# Substitutions in a minibinder against a NusG-like protein

The target is a NusG-like N-terminal domain-containing protein from Prevotellaceae.

Target sequence: MMILKIDPNEVRWFAMSSPYCREMKAKELLDSHGIKNFIPMVRKQVVVDDELETKETPAIHNFIFVHDSYNGIMAVKKGLAYLQFILAPNSPLIVPDRQMEDFIRFYESGAYQEPEFLDARQMSELRPNAKVVIGDGPFEGLEGYFQRVTGAKNKRFVISLDGVMALACKVECKFVKRK

Starting binder sequence: QLSLEELYEIFKKEYGSLAKFYLQRYVIKEKFEGGDYDKDEDDVSEDELKEIIKIQEEINSLPD

Backbone model:
């Protein structure tokens, strides 16, 4: 039996796993129970019957973020054999609410160019840099990093989810160093 | 051939606290699909899915 180090009734953002690309199926069932969730998506062009079509796919497969209490998720999970808590390493992985909400707001805005999602390994290869804050525009006050990312000619704005994943992108705005 | 425990030590170096998650993805990929994460979810039988869940639980139980 896993010993919880968290309040099992407090609503939190949990990082969760669904194998074999079942995260979209898990999302459908969570939506049907009114449980808030998030899967970052990318657009890919694919060929279907010799036609070029745009398809949305999860940016990193097998991830889904779920906003509920541990006990609330466990109650629904009995009907979701495919949905598992991600352990980091022996307790459920949690993303702080403010961090997730900032990430979702920025991600959903689409107010960036050349997005690239980074997994945990790719994030570990980033060099330490001072935090920056967006200094103008609709995202004034949003915190991130402005640093080189493998394969990019110029520095990118990087907004991250507590070591789980990051979105690296071009943003046309002023950056202010955080004291 | 490396044991699951030996692979976990390698994955801890590469992925830190997410090692169990990425080890699960690796083992499942190697056993069932040869690396295709874009596979349609309808391609997996119920028996295969049960085995996958068992693998996930086994890896989650690995000691630190």
């Amino acid at each position: 039996m896993m010993i919880l180090k968290i309040d099992p009734n407090e609503v939190r953002w949990f990082a969760m796993s669904s194998p074999y690309c079942r995260e979209m199926k898990a999302k459908e069932l969570l939506d049907s129970h009114g449980i808030k969730n998030f899967i970052p998506m990318v657009r890919k062009q694919v060929v279907v019957d010799d036609e070029l079509e745009t398809k949305e796919t999860p940016a990193i497969h097998n991830f889904i973020f779920v906003h509920d209490s541990y006990n609330g998720i466990m109650a629904v999970k009995k009907g979701l054999a495919y949905l598992q808590f991600i352990l980091a390493p022996n307790s459920p992985l949690i993303v702080p609410d403010r961090q997730m909400e900032d990430f979702i707001r920025f991600y959903e805005s689409g107010a960036y160019q050349e997005p690239e999602f980074l997994d945990a390994r790719q994030m570990s290869e980033l060099r330490p840099n001072a935090k920056v804050v967006i200094g103008d525009g609709p995202f004034e006050g949003l915190e991130g990093y402005f640093q080189r990312v493998t394969g990019a000619k110029n520095k990118r704005f990087v907004i991250s989810l507590d070591g789980v994943m990051a979105l690296a992108c071009k943003v046309e705005c002023k950056f202010v160093k955080r004291k | 051939q490396l044991s699951l425990e030996e692979l976990y030590e390698i994955f801890k170096k590469e992925y830190g606290s997410l090692a169990k998650f990425y080890l699960q993805r690796y083992v499942i990929k190697e056993k069932f699909e040869g690396g295709d994460y874009d596979k349609d979810e309808d391609d997996v039988s119920e028996d295969e899915l049960k085995e996958i869940i068992k693998i996930q639980e086994e890896i989650n139980s690995l000691p630190d």

All structures and binding outcomes here are computed predictions, and none has been measured.

Step 1. The binder substitutions p.Glu14Asn, p.Phe32Asn and p.Glu46Leu together are predicted to diminish binding greatly. In the parent (the best design so far), Glu14 grazes target Arg121, Phe32 grazes target Tyr20, and Glu46 has no stable partner. The variant cannot be placed reliably on the target, which these marginal contacts do not explain.

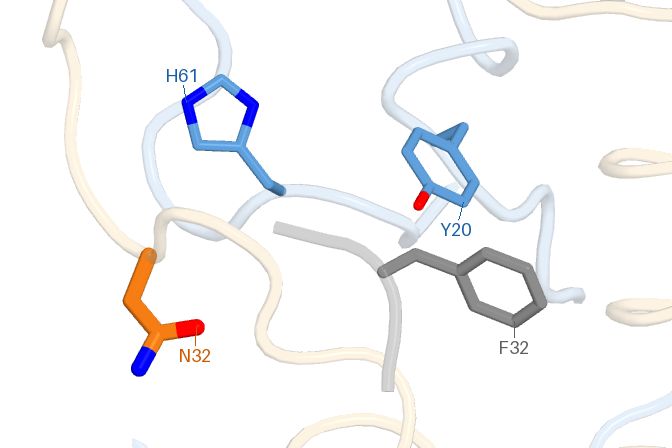
Close-up of p.Phe32Asn, overlaid on the parent's pose, with the old side chain gray, the new one orange, and target Tyr20 and His61 blue. These views use one predicted model apiece and draw its polar contacts as dashes; the description keeps to bonds found in a majority of the models.

Step 2. With p.Ile53Val, predicted affinity is about the same. Isoleucine in helix 3 lightly touches target Ala81 and Gln84, whereas the smaller valine rests against Ala81. Elsewhere, binder Val44 gains a backbone hydrogen bond to target Arg22, while binder Glu41 loses its salt bridge to that residue. Gains and losses may cancel, and the parent is retained.

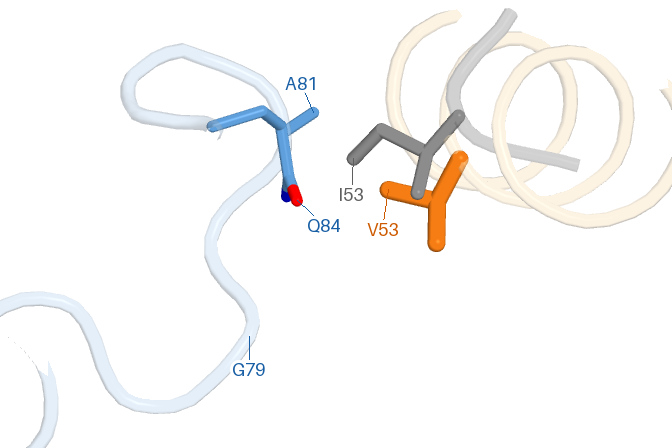
The p.Ile53Val site with target Gly79, Ala81 and Gln84.

Step 3. Predicted affinity is lower with p.Glu14Gly. Glycine gives up the glutamate's faint contact with target Arg121, and neighbouring binder Tyr15 also loses its packing there. Binder Leu18 trades target Val164 for Gly163. Because glycine favors helices poorly, a loosened helix 1 is a plausible cause.

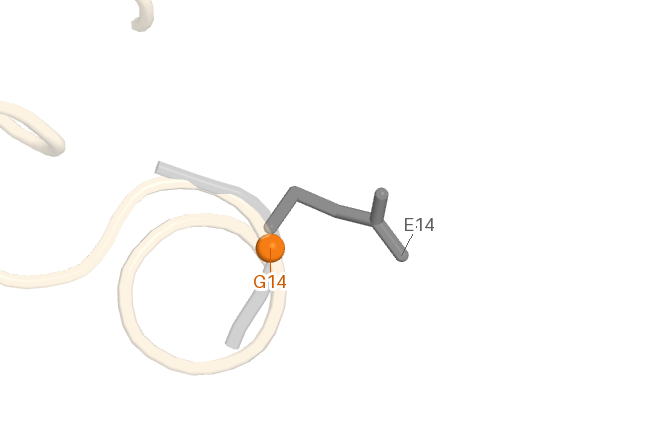
The p.Glu14Gly site, with the parent overlaid on the new pose and no target residue near enough to draw.

Step 4. The substitution p.Arg25Glu leaves predicted binding essentially unchanged. Arginine in helix 2 only skims target Ile60, His61 and Asn62, while glutamate lies against Asn62 and hydrogen-bonds to it. Losses elsewhere may offset this: binder Glu41 gives up its salt bridge to target Arg22, and binder Leu49 its packing against target Tyr82. The substitution is not kept.

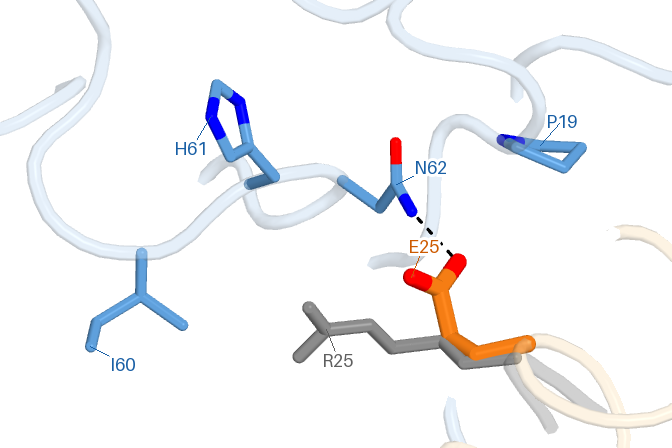
The p.Arg25Glu site with target Pro19, Ile60, His61 and Asn62.

Step 5. After p.Tyr15Arg, predicted affinity is similar to the parent's. Tyrosine lies against target Arg121, whereas arginine merely brushes Ala120 and Arg121. The aromatic contact therefore appears dispensable in this background, although the parent stays in place.

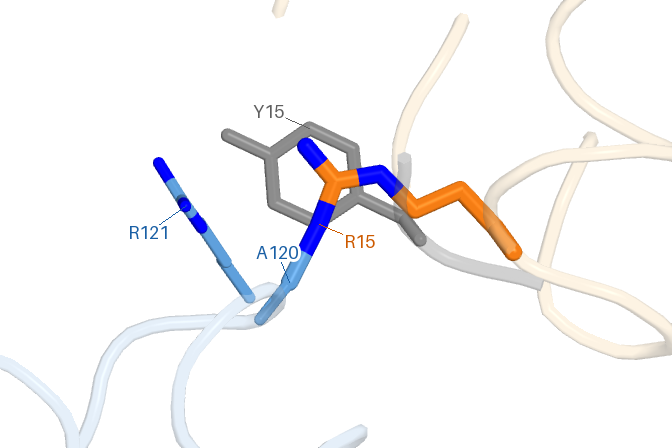
The p.Tyr15Arg site with target Ala120 and Arg121.

Step 6. Combining p.Leu18Trp, p.Phe32Leu, p.Tyr37Glu and p.Asp64Gln gives much lower predicted affinity. In the parent's loops, Leu18 sits among target Leu93, Ala120 and Val164, Tyr37 meets target His61, and Asp64 hydrogen-bonds to target Asn90. The variant has no dependable binding pose. Tryptophan may overfill the leucine's hydrophobic site, but its effect is not isolated.

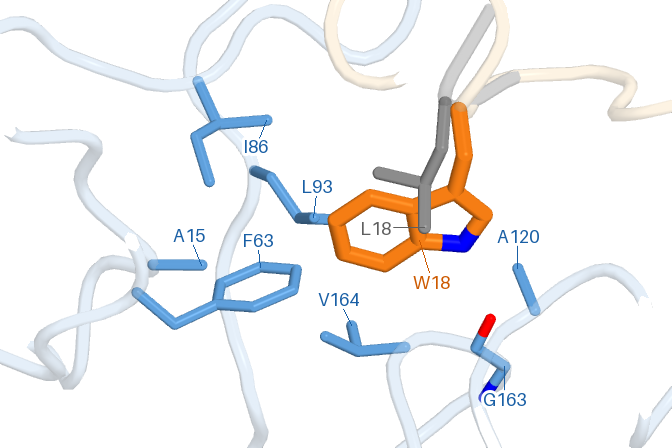
Close-up of p.Leu18Trp, overlaid on the parent's pose, with target residues including Phe63, Ile86, Leu93, Ala120 and Val164.

Step 7. Together, p.Phe21Asn, p.Gln24Arg and p.Leu49Val are predicted to diminish binding sharply. The parent's Phe21, in helix 2, nestles against target Ser17, Asn62, Phe63 and Ile86. Its Leu49 contacts target Tyr82, and its Gln24 hardly reaches target Ser17. No reliable complex emerges for the variant. Replacing a well-packed ring with a small polar amide is a likely contributor, though the other substitutions may share responsibility.

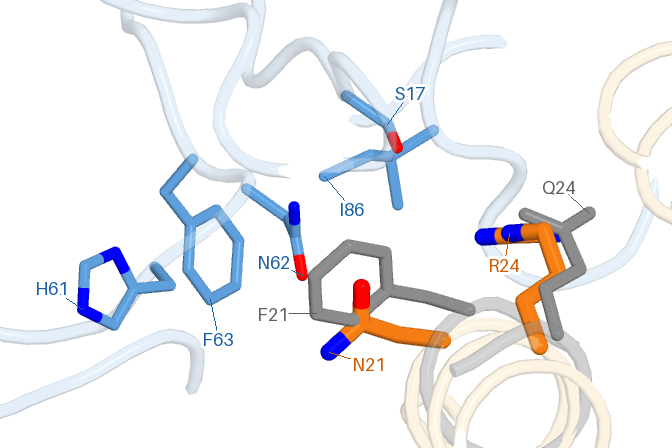
Close-up of p.Phe21Asn and p.Gln24Arg, overlaid on the parent's pose, with target Ser17, His61, Asn62, Phe63 and Ile86.

Step 8. For p.Tyr8His, p.Tyr15Glu and p.Glu41Gln in combination, predicted affinity is lower. In the parent, Tyr8 grazes target Pro89, Tyr15 contacts target Arg121, and Glu41 forms a salt bridge with target Arg22. Neutral glutamine cannot preserve that charge pair, but the variant's placement is uncertain and no single cause can be assigned.

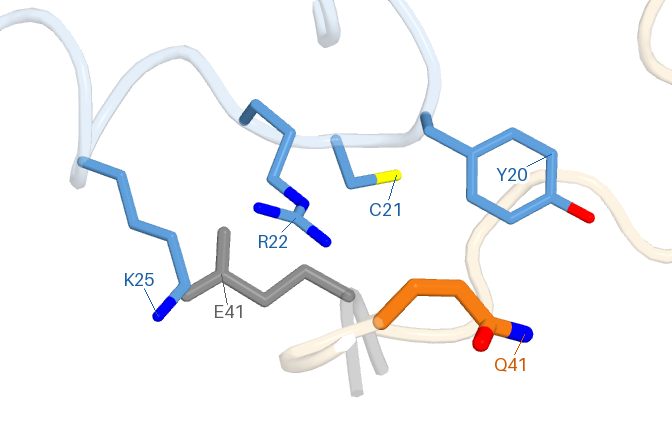
The p.Glu41Gln site with target Tyr20, Cys21, Arg22 and Lys25.

Step 9. The substitution p.Gln56Met is predicted to boost binding, and the variant becomes the parent. Glutamine in helix 3 contacts target Pro19; methionine keeps this contact and adds target Gln84. A flexible nonpolar chain probably suits the proline ring better than an amide does. The gain comes despite loss of the salt bridge between binder Glu41 and target Arg22.

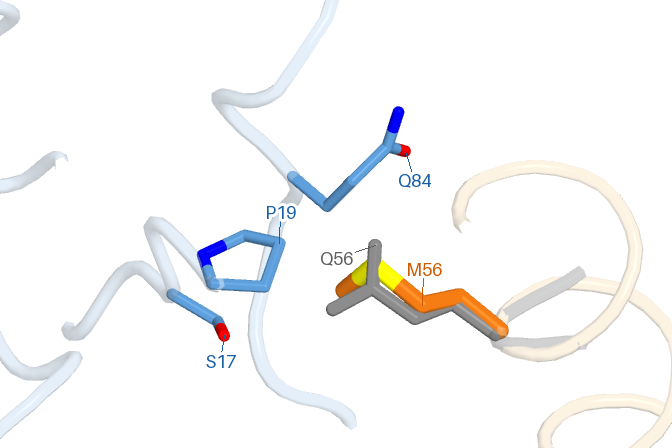
The p.Gln56Met site with target Ser17, Pro19 and Gln84.

Step 10. With p.Tyr8Asn, predicted affinity is far lower. Tyrosine in helix 1 only brushes target Pro89, and asparagine makes no lasting contact. Binder Lys20 also loses its hydrogen bond to the Pro89 backbone. The ring may support the binder's local structure, since its direct contact seems too slight to explain so large an effect.

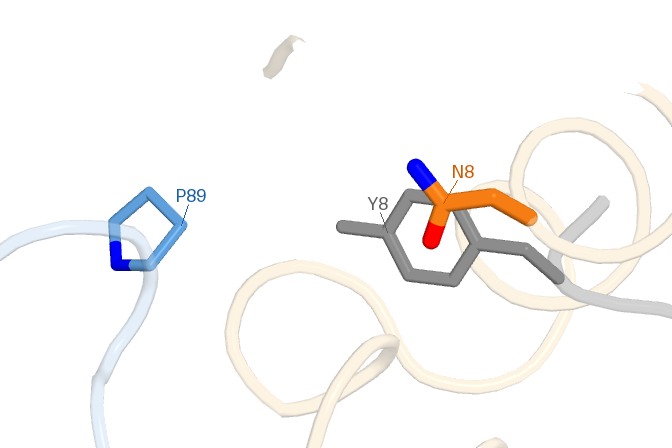
The p.Tyr8Asn site with target Pro89.

Step 11. The set p.Tyr22Arg, p.Asp43Glu, p.Leu49Phe and p.Ile52Trp is predicted to diminish binding. The binder's new Arg22 hydrogen-bonds to the backbone of target Gly163 and Val164, while its Glu43 has no steady partner. In helix 3, Phe49 adds target Pro19, Arg22 and Ala81 to the existing Tyr82 contact, and Trp52 adds target Asn62. However, the binder shifts: its Lys20 loses the bond to the target Pro89 backbone, and its Phe21 no longer presses against target Ser17. The bulkier side chains may gain contacts at the expense of better ones.

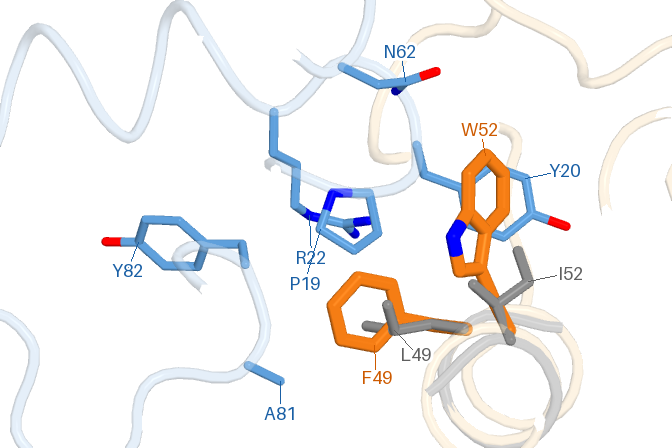
Close-up of p.Leu49Phe and p.Ile52Trp, with the parent overlaid on the new pose, beside target Pro19, Tyr20, Arg22, Asn62, Ala81 and Tyr82.

Step 12. Introducing p.Leu18Met, p.Arg25Lys and p.Ile53Val yields higher predicted affinity, and all three are carried forward. In the current parent, Leu18 packs only against target Val164, whereas Met18 also reaches Phe63, Ile86 and Ala120. Binder Lys25 keeps the hydrogen bond that arginine now makes to target Asn62 and adds one to the His61 backbone. Binder Val53 exchanges packing against target Ala81 for light contact with Tyr82 and Gln84. Since p.Ile53Val alone is neutral in step 2, the other two are likelier sources of the gain, with flexible methionine perhaps fitting the hydrophobic patch better.

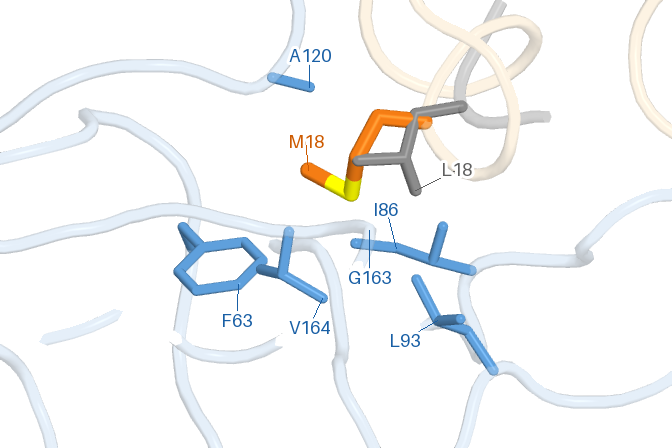
The p.Leu18Met site with target Phe63, Ile86, Leu93, Ala120, Gly163 and Val164.

Step 13. The loop substitutions p.Gly34Val, p.Tyr37Asp, p.Lys39Val and p.Glu41Pro are predicted to boost binding and enter the parent. Val34 contacts target Tyr20, where glycine has no steady partner, and Val39 adds target Cys21 to the lysine's Tyr20 contact. Asp37 replaces packing against target Asn62 with a salt bridge to target Lys44. Pro41 forfeits the glutamate's salt bridges to target Arg22 and Lys25, both present in this parent, but still touches both residues and hydrogen-bonds to Arg22 through its own backbone. Nonpolar cover for target Tyr20 and a stiffer loop may both help, though no contribution is isolated.

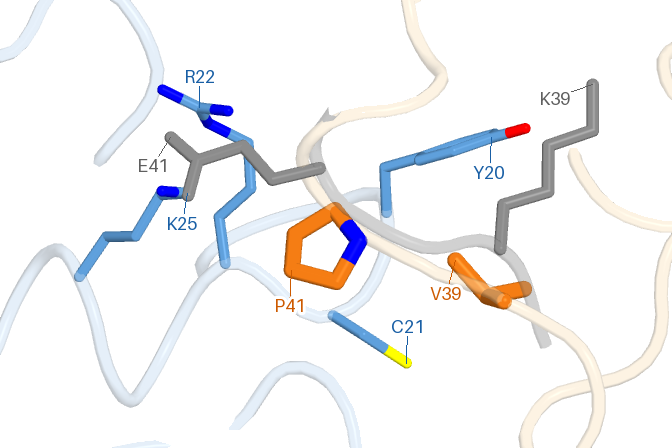
Close-up of p.Glu41Pro and p.Lys39Val with target Tyr20, Cys21, Arg22 and Lys25.

Step 14. With p.Tyr15Phe, p.Phe21Trp and p.Glu46Arg, predicted affinity is much lower, and the binder docks differently. Trp21 leaves the phenylalanine's site around target Phe63 and Ile86 for Met123, Ser124, Asp162 and Gly163. Binder residue 15 moves from target Arg121 to Leu87, Ala88 and Pro89, and Arg46 loses the glutamate's hydrogen bond to target Tyr82. Tryptophan may be too large for the original site, but it is not tested alone.

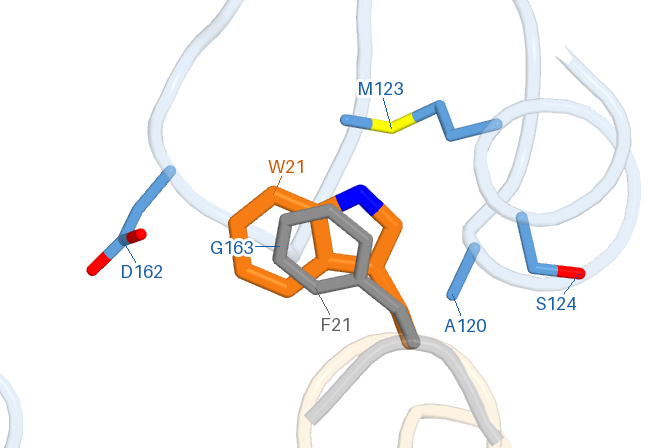
Close-up of p.Phe21Trp, with the parent overlaid on the new pose, beside target Ala120, Met123, Ser124, Asp162 and Gly163.

Step 15. The substitution p.Ser17Ala makes little difference to predicted binding and is not retained. The loop serine rests against target Leu93, whereas alanine only skims Leu87, Ala88, Leu93 and Gly163. Binder Lys25 regains a hydrogen bond to target Asn62 that is lost in step 13. The serine hydroxyl appears to contribute little.

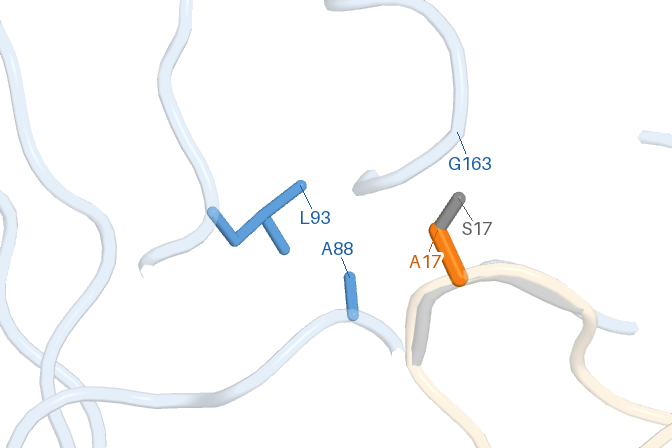
The p.Ser17Ala site with target Ala88, Leu93 and Gly163.

The best design overall is that of step 13, with far higher predicted affinity than the start and a confidently modelled interface. It carries p.Leu18Met, p.Arg25Lys, p.Gly34Val, p.Tyr37Asp, p.Lys39Val, p.Glu41Pro, p.Ile53Val and p.Gln56Met.

Final binder sequence: QLSLEELYEIFKKEYGSMAKFYLQKYVIKEKFEVGDDDVDPDDVSEDELKEIVKIMEEINSLPD

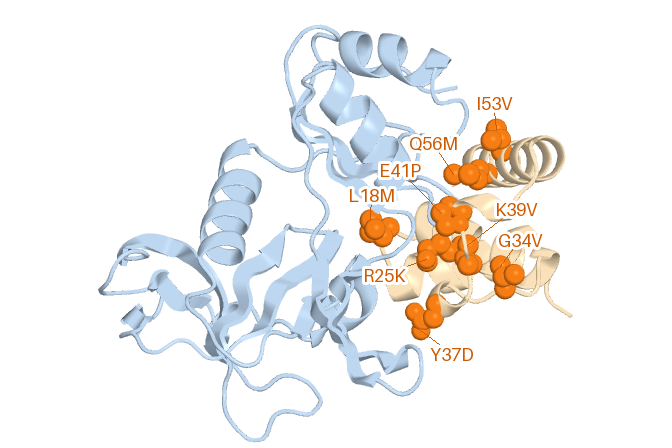
The final complex, with the target pale blue, the binder pale orange and side chains that differ from the start as orange spheres.

The predictions favor moderately sized nonpolar side chains on two target surfaces. Binder Met18 and Phe21 cover the patch around target Phe63 and Ile86. Binder Val34, Val39, Val44, Ile52 and Met56 gather around target Pro19 and Tyr20, with binder Pro41 and Leu49 against nearby target Arg22. Only the benefit of Met56 is shown by a single substitution.

The favored design also has polar anchors: binder Lys20 and Lys25 bond to the target backbone at Pro89 and His61, respectively, and binder Asp37 and Asp42 pair with target Lys44 and Lys25. The predictions disfavor asparagine at binder position 8 and glycine at 14, although both positions hardly touch the target. Less certainly, because these come in combinations, they disfavor asparagine at 21 and tryptophan at 18, 21 or 52.